Engineer: The target is the IprA winged helix-turn-helix domain-containing protein from Enterobacteriaceae, possibly just one domain. Its sequence is MLEIPRESIKRLGDMIIQYGYSFHLAEGNELIRTSPDGEPLFFYLVKGQVRYELSDDYWLSSVRAPMVLGFVDYYYPNEYAGRFFTETETSGFYLSAEKVGQLISENDLWYDVSVVLSYIIRRLLAREVLLSSSNAYKIICHYLNILNSECPEVKERLSALYYLHKHTKLSKSMISLIISELKKGEYIDISKGHLKSIKFLPESF

The starting design is an 83-residue minibinder: GITAEEIRRRREEVKNQLVEESLVFLRRMLKEILIRMQDDGDDDGDDDVFRLLLALLRAVEAVIREMRREREEEEEDDDDDDD

Backbone model:
């Protein structure tokens, strides 16, 4: 499990708070990553969480506050870099990427940028290894554990089938089959399609 | 002896060098993974992940350049202050 670089996140976040502007979004809204003038923005999430979507049908990960966002768009804009949507009520601060870059240099924060960027990259690489080197059962168990640890608001909104389908490349029929067998064996508790608890997940099925 | 300010400066230099070396390592790992993904790029979903990892590689390269440029500027400033 990767350690969250809380001190570096806080140092970057404090800078964004000092010079930036507050925002507040209800659940289900896109966090727009560019200003009306088209300038990339950095965000410091103080409360809530957002979902990173590469496409309508493919969710990469969720990002919980506290966290800094904006590195990808600032250093190399990419039309296919994905979008952030709030999964809960979310608030924080934002600041133009140009100003953030200036402040990083002025306040000697390149170390903190490097630590946070490394954390993000290592999480994404670990995900790619899991998806490329694990069978469907292991992938489903991994995401069932993540879903089980989500806040109650998210667990109540998302069915297990929908959640797993969005985070994996597995077919709905494959996911449904494995969920059904886990429920039949009483390894998990699902009510109306929503994960209530995990008793334990056997190593193989 | 060495002043407290000089000790802090030396510690920061070592810290920055270690961080830069870590980024150079991540740059290499990202390049290797991107090459492997190009060999197996038959899914649109993989194409989106490829573009994200490519953007992250370029971000790492930009940060490395900024750290090196800032270090060079600090060396020039120190030389000027000796006057």
């Amino acid at each position: 499990m990767l350690e969250i670089p809380r001190e570096s996140i806080k140092r970057l976040g404090d800078m964004i708070i000092q010079y930036g502007y507050s925002f507040h979004l209800a659940e289900g809204n896109e966090l727009i990553r560019t200003s009306p003038d088209g300038e990339p923005l950095f965000f410091y999430l103080v409360k809530g969480q957002v979902r990173y979507e590469l496409s309508d049908d493919y969710w990469l990960s969720s990002v919980r506050a506290p966290m800094v966002l904006g590195f990808v768009d600032y250093y190399y804009p990419n039309e296919y870099a994905g979008r952030f949507f709030t999964e809960t009520e979310t608030s924080g601060f934002y600041l133009s990427a140009e100003k953030v870059g200036q402040l990083i240099s002025e306040n000697d924060l390149w170390y903190d940028v490097s630590v946070v960027l490394s954390y993000i990259i290592r999480r994404l690489l670990a995900r790619e290894v899991l998806l490329s080197s694990s069978n469907a059962y292991k992938i489903i168990c991994h995401y069932l554990n993540i879903l089980n640890s989500e806040c109650p608001e998210v667990k109540e909104r998302l069915s297990a089938l929908y959640y797993l389908h969005k985070h994996t490349k597995l077919s709905k029929s494959m996911i449904s089959l494995i969920i059904s067998e886990l429920k039949k064996g009483e390894y998990i508790d699902i009510s109306k399609g929503h994960l209530k608890s995990i008793k334990f997940l056997p190593e193989s099925f | 002896g060495i002043t407290a300010e000089e000790i802090r400066r030396r510690r920061e230099e070592v810290k920055n060098q270690l961080v830069e070396e870590s980024l150079v390592f991540l740059r290499r790992m990202l390049k290797e993974i991107l090459i492997r993904m190009q060999d197996d790029g038959d899914d649109d979903g993989d194409d989106d992940v490829f573009r994200l990892l490519l953007a992250l590689l370029r971000a790492v390269e930009a940060v490395i350049r900024e750290m090196r440029r800032e270090r060079e500027e600090e060396e020039e400033d120190d030389d000027d202050d000796d006057d």

What is the site like?

Analyst: It is largely helical, bordered by strands and loops, with aromatic, aliphatic and polar side chains. Every structure and binding effect here is computed, and none is measured.

Engineer: The first trial changes the binder's arginine 58 to glutamate and glutamate 66 to glutamine, both in helix 2. What happens?

Analyst: Predicted affinity is lower. The edits reverse one charge and remove another, but neither this design nor the start has a reliable placement on the target, so contacts cannot explain it.

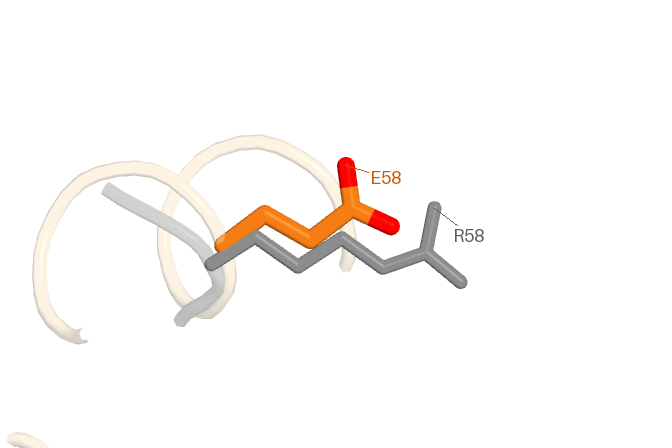
Arginine 58 to glutamate, with the old binder overlaid on the new pose and no target residue near enough to draw; close-ups show old side chains gray, new ones orange and target residues blue. Here and below, any dashes link polar atoms that lie close in one sampled model; the discussion ignores those that don't recur across predictions.

Engineer: What about leucine 26 to alanine in helix 1, with methionine 67 to glycine in helix 2?

Analyst: That is a poorer predicted binder, again without a trustworthy pose. Both edits remove hydrophobic surface, and glycine may also loosen the helix.

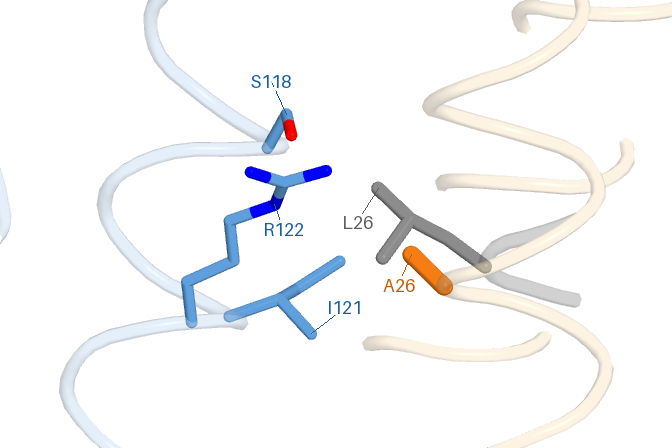
Leucine 26 to alanine, with target Ser118, Ile121 and Arg122.

Engineer: And alanine 62 to proline with valine 63 to alanine, in helix 2?

Analyst: The pair is computed to be unfavorable. Docking stays uncertain, though proline, lacking a backbone amide hydrogen, could disrupt the helix.

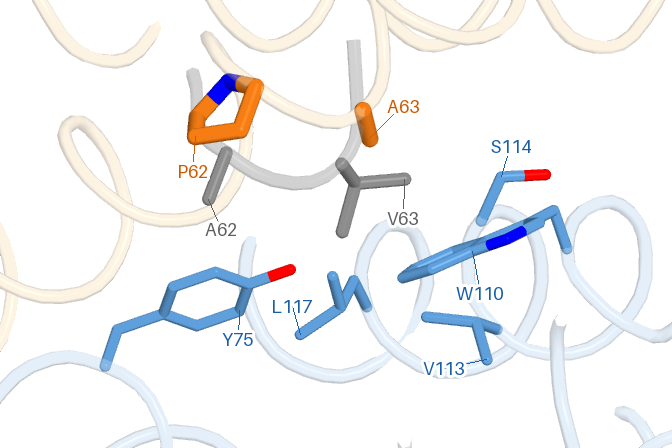
Alanine 62 to proline and valine 63 to alanine, with target Tyr75, Trp110 and Val113.

Engineer: Leucine 52 to tryptophan and glutamate 66 to methionine, in the same helix?

Analyst: Predicted affinity is lower than the start's. The added hydrophobic bulk yields no dependable pose, leaving the cause unclear.

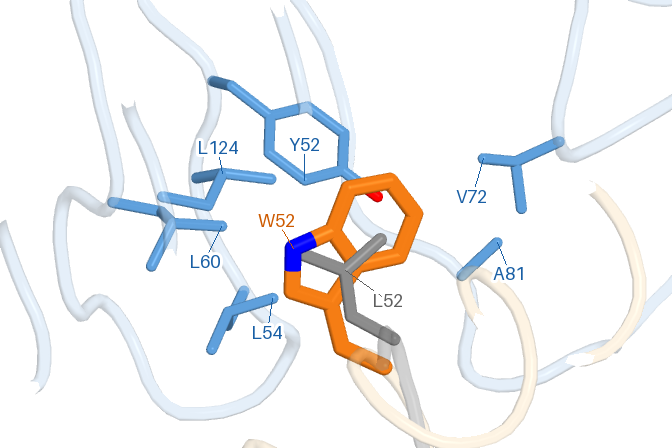
Leucine 52 to tryptophan, with target Tyr52, Val72 and Leu124.

Engineer: How about leucine 23 to methionine in helix 1 and alanine 55 to proline in helix 2?

Analyst: This is a poorer predicted binder. Proline is again a plausible culprit, but the edits come together and the interface remains unresolved.

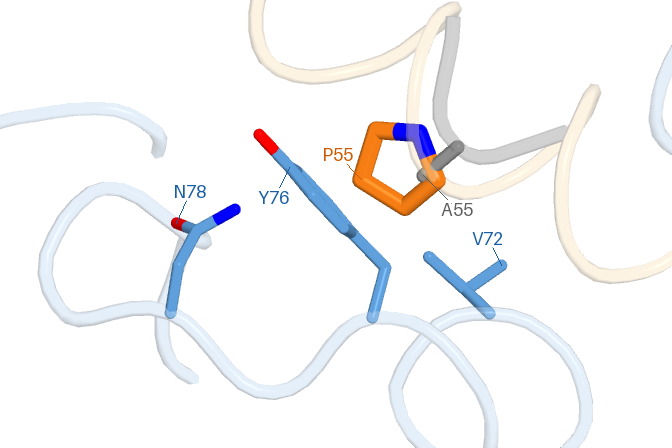
Alanine 55 to proline, with target Val72, Tyr76 and Asn78.

Engineer: Next is aspartate 43 to tryptophan in the loop, with leucine 52 to lysine.

Analyst: Together they are computed to be unfavorable. One trades charge for bulk and the other adds charge, but there are no reliable contacts to interpret.

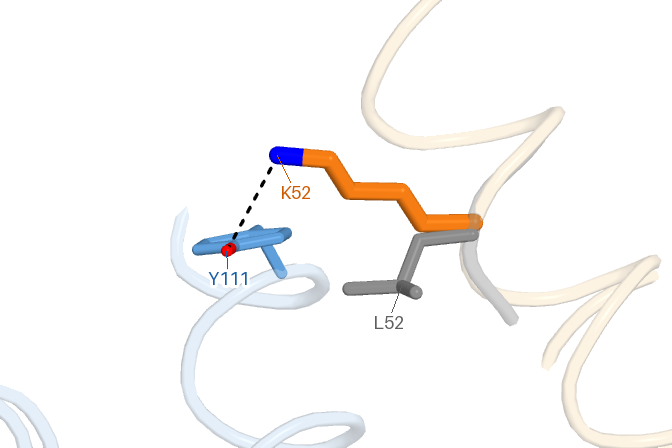
Leucine 52 to lysine, with the old binder overlaid on the new pose and target Tyr111.

Engineer: What about arginine 51 to glutamate, glutamate 66 to glutamine and glutamate 70 to lysine, all in helix 2?

Analyst: Predicted affinity is lower. Rearranging these charges leaves the placement uncertain, and the start remains the best design so far.

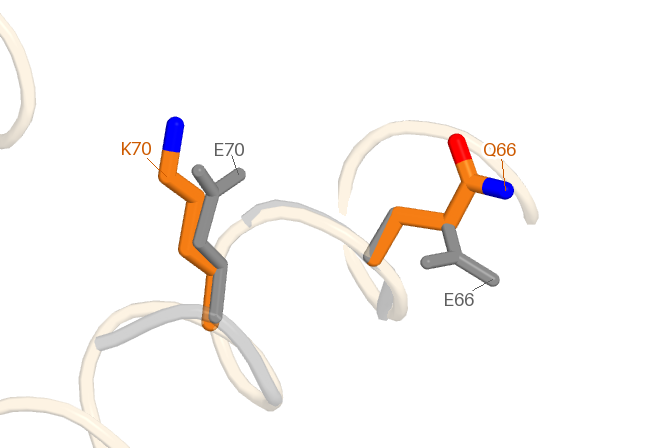
Glutamate 66 to glutamine and glutamate 70 to lysine, with the old binder overlaid on the new pose and no target residue near enough to draw.

Engineer: And aspartate 48 to alanine with alanine 62 to phenylalanine, also in helix 2?

Analyst: That makes a better predicted binder, and both edits carry forward. A credible pose appears, with Ala48 against target Leu54 and Phe62 against target Tyr75 and Trp110. Removing a charge beside leucine and placing a ring among aromatics could each help.

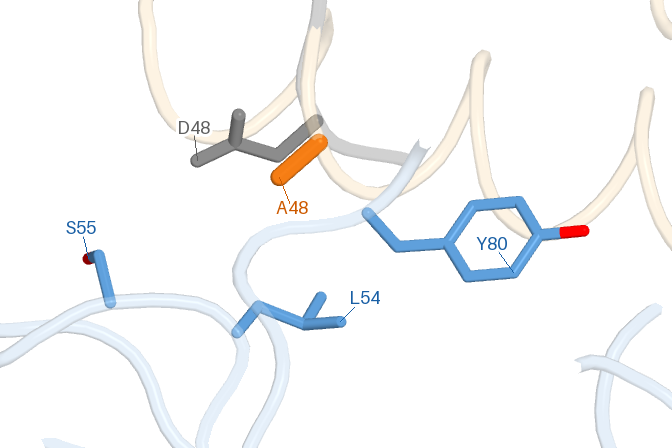
Aspartate 48 to alanine, with target Leu54, Ser55 and Tyr80.

Engineer: On that design, what do valine 19 to alanine in helix 1 and glutamate 70 to glutamine do?

Analyst: Predicted affinity is much higher, making this the best design so far. Ala19 keeps valine's contact with target Tyr111. Glu70 hydrogen-bonds to target Trp110 but sits near the likewise negative Asp108, whereas neutral Gln70 only grazes both. Binder Val63 and Met67 gain packing on target Val113 and Ser114, respectively. Relieved repulsion or a closer fit may contribute, though neither edit is isolated.

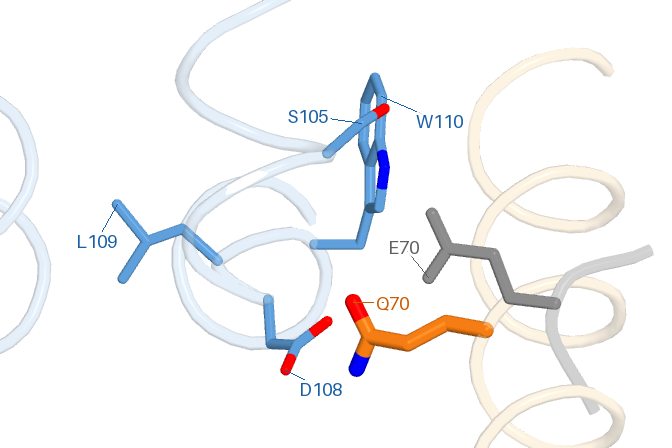
Glutamate 70 to glutamine, with target Ser105, Asp108, Leu109 and Trp110.

Engineer: Then lysine 15 to tyrosine and leucine 30 to glycine, in helix 1?

Analyst: The result is a far poorer predicted binder. Tyr15 meets target Tyr111 as lysine does, but Gly30 loses leucine's packing on target Ile121. Binder Ala19 and Leu23 also lose contacts, and Ser22 loses its hydrogen bond to target Arg122. This suggests helix 1 shifts, perhaps for want of an anchor at position 30.

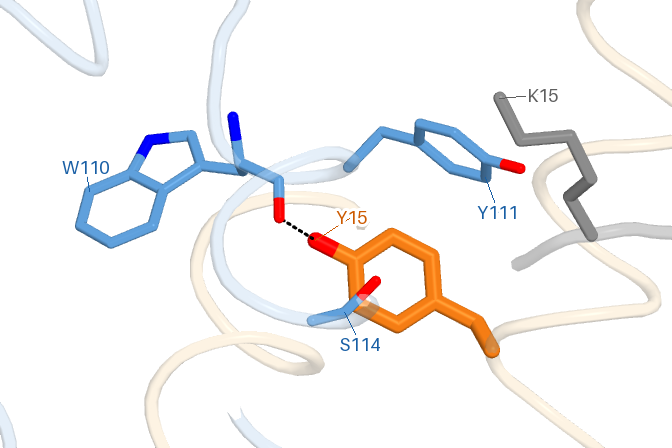
Lysine 15 to tyrosine, with the old binder overlaid on the new pose and target Trp110, Tyr111 and Ser114.

Engineer: What about leucine 30 to valine, with alanine 59 to glutamate in helix 2?

Analyst: They are computed to be unfavorable. Val30 touches target Leu125 instead of Ile121, which binder Leu56 also loses. Ala59 rests on target Tyr75, while Glu59 reaches further, hydrogen-bonding to the backbone of target Tyr74, Tyr75 and Tyr76. Those bonds may not repay the lost packing and the cost of burying a charge.

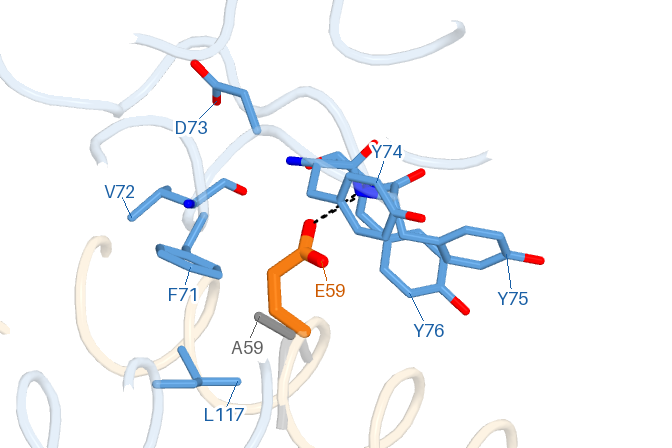
Alanine 59 to glutamate, with target Val72, Tyr74, Tyr75 and Tyr76.

Engineer: Leucine 26 to tryptophan and arginine 58 to tyrosine?

Analyst: Predicted affinity is about the same, so neither is kept. Trp26 retains leucine's contacts with target Ser118, Ile121 and Arg122 and adds Leu125. Tyr58 keeps target Tyr76 and adds Pro77. Other contacts form too, but binder Ser22 loses its hydrogen bond and Leu30 leaves target Ile121, so gains and losses may cancel.

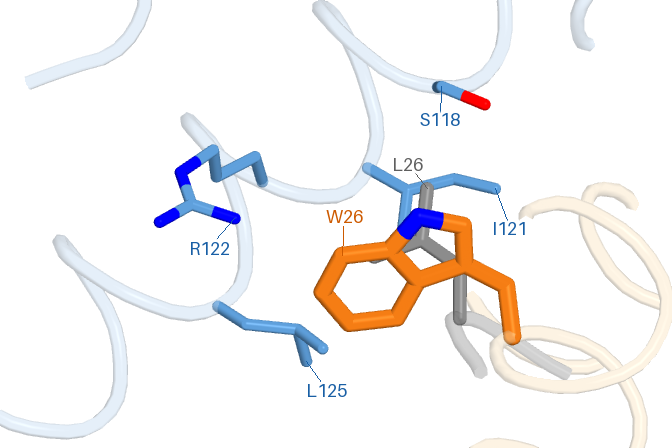
Leucine 26 to tryptophan, with target Ser118, Ile121, Arg122 and Leu125.

Engineer: How do serine 22 to tyrosine, arginine 51 to glutamine and arginine 58 to alanine fare?

Analyst: They are computed to be roughly neutral and are not retained. Tyr22 replaces the hydrogen bond to target Arg122 with packing on it and Ser118. Gln51 settles against target Tyr80, which arginine only brushes. Ala58 still touches target Tyr76, suggesting that position tolerates varied side chains.

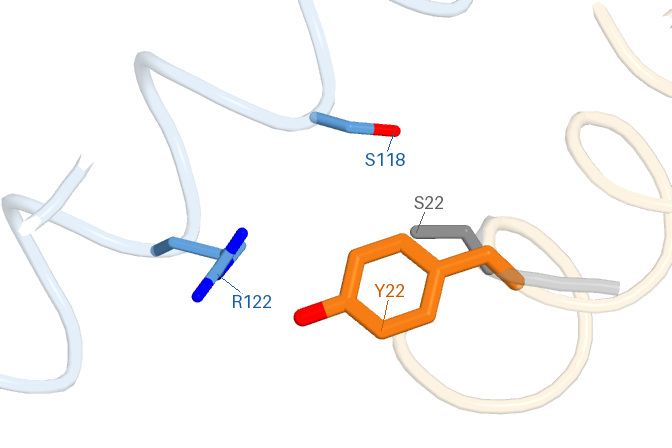
Serine 22 to tyrosine, with target Ser118 and Arg122.

Engineer: And aspartate 46 to arginine with methionine 67 to asparagine, in helix 2?

Analyst: Predicted affinity is much lower. Position 46 has no lasting target contact either way. Met67 packs against target Ser114, whereas Asn67 merely skims Trp110, Tyr111 and Ser114. A shorter, polar side chain probably fills this spot poorly, although the charge reversal could also matter.

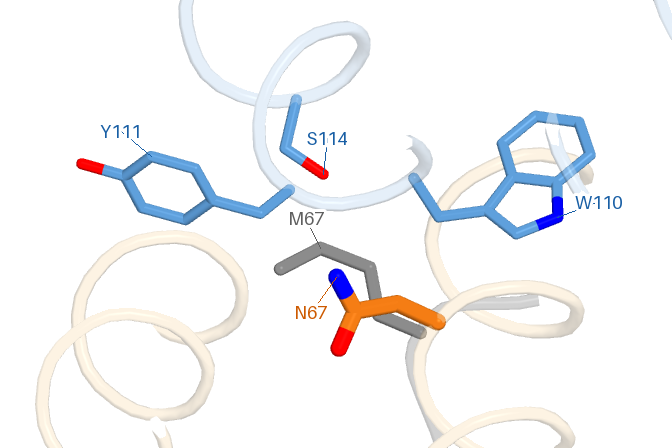
Methionine 67 to asparagine, with target Trp110, Tyr111 and Ser114.

Engineer: What about lysine 15 to arginine, arginine 51 to glutamine and, in helix 2, valine 60 to alanine?

Analyst: This is a better predicted binder, and all three carry forward. Arg15 keeps the contact with target Tyr111, despite nearing the positive target Arg11. Gln51 again packs on target Tyr80 and adds a backbone hydrogen bond with Asn78. Ala60 largely withdraws from target Leu117, which binder Leu23 and Ala59 now reach, while binder Asn16 gains target Tyr111. The smaller residue may let the helices settle closer, but no edit earns sole credit.

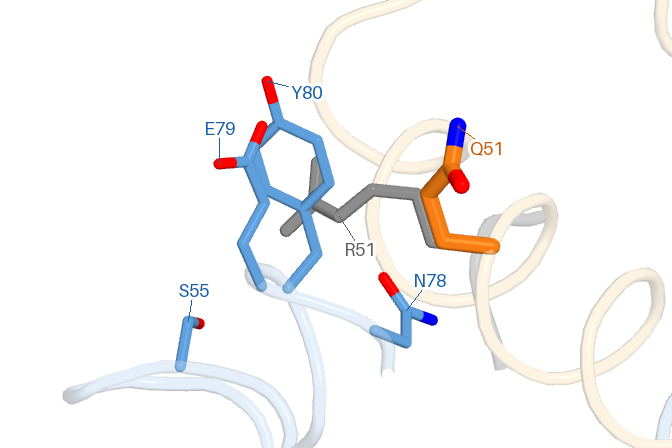
Arginine 51 to glutamine, with target Ser55, Asn78, Glu79 and Tyr80.

Engineer: From there, arginine 15 to methionine and leucine 52 to lysine?

Analyst: The pair is computed to be unfavorable. Met15 avoids target Arg11 but loses Tyr111. Leu52 nestles among target Tyr52, Val72 and Leu124. Lys52 keeps only Tyr52 of these, hydrogen-bonding to it and forming a salt bridge with target Asp73, while binder Ala59 loses target Tyr75. The polar gains apparently fail to replace the packing.

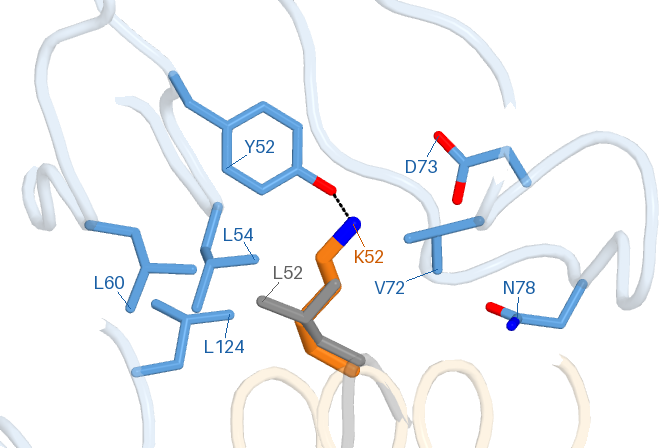
Leucine 52 to lysine, with target Tyr52, Val72, Asp73 and Leu124.

Engineer: Which design is best overall?

Analyst: The one carrying Arg15, Ala19, Ala48, Gln51, Ala60, Phe62 and Gln70. It is a far better predicted binder than the start, with a confidently modelled interface: GITAEEIRRRREEVRNQLAEESLVFLRRMLKEILIRMQDDGDDDGDDAVFQLLLALLRAAEFVIREMRRQREEEEEDDDDDDD

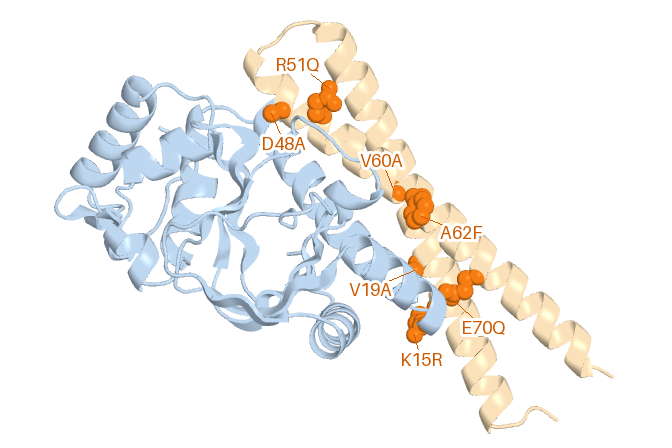
The final complex, with the target pale blue, the binder pale orange and side chains that differ from the start as orange spheres.

Engineer: So what does this target want?

Analyst: The predictions favor two helices presenting a mostly hydrophobic face. On helix 1, that means Arg15, Asn16 and a small Ala19 around target Tyr111, Ser22 hydrogen-bonding to target Arg122, and leucines 23, 26 and 30 along the target helix from Ser114 to Leu125.

On helix 2, they favor Ala48 beside target Leu54, Gln51 at target Tyr80, leucines 52 and 56 around target Val72, and alanines at 59 and 60. Aromatic Phe62 and hydrophobic Val63 and Met67 gather around target Trp110, with neutral Gln70 facing target Asp108.

They disfavor designs with proline or glycine in the helices, a charge at 52 or 59, or a shortened side chain at 30 or 67. Since every trial combines edits, these preferences remain inferences.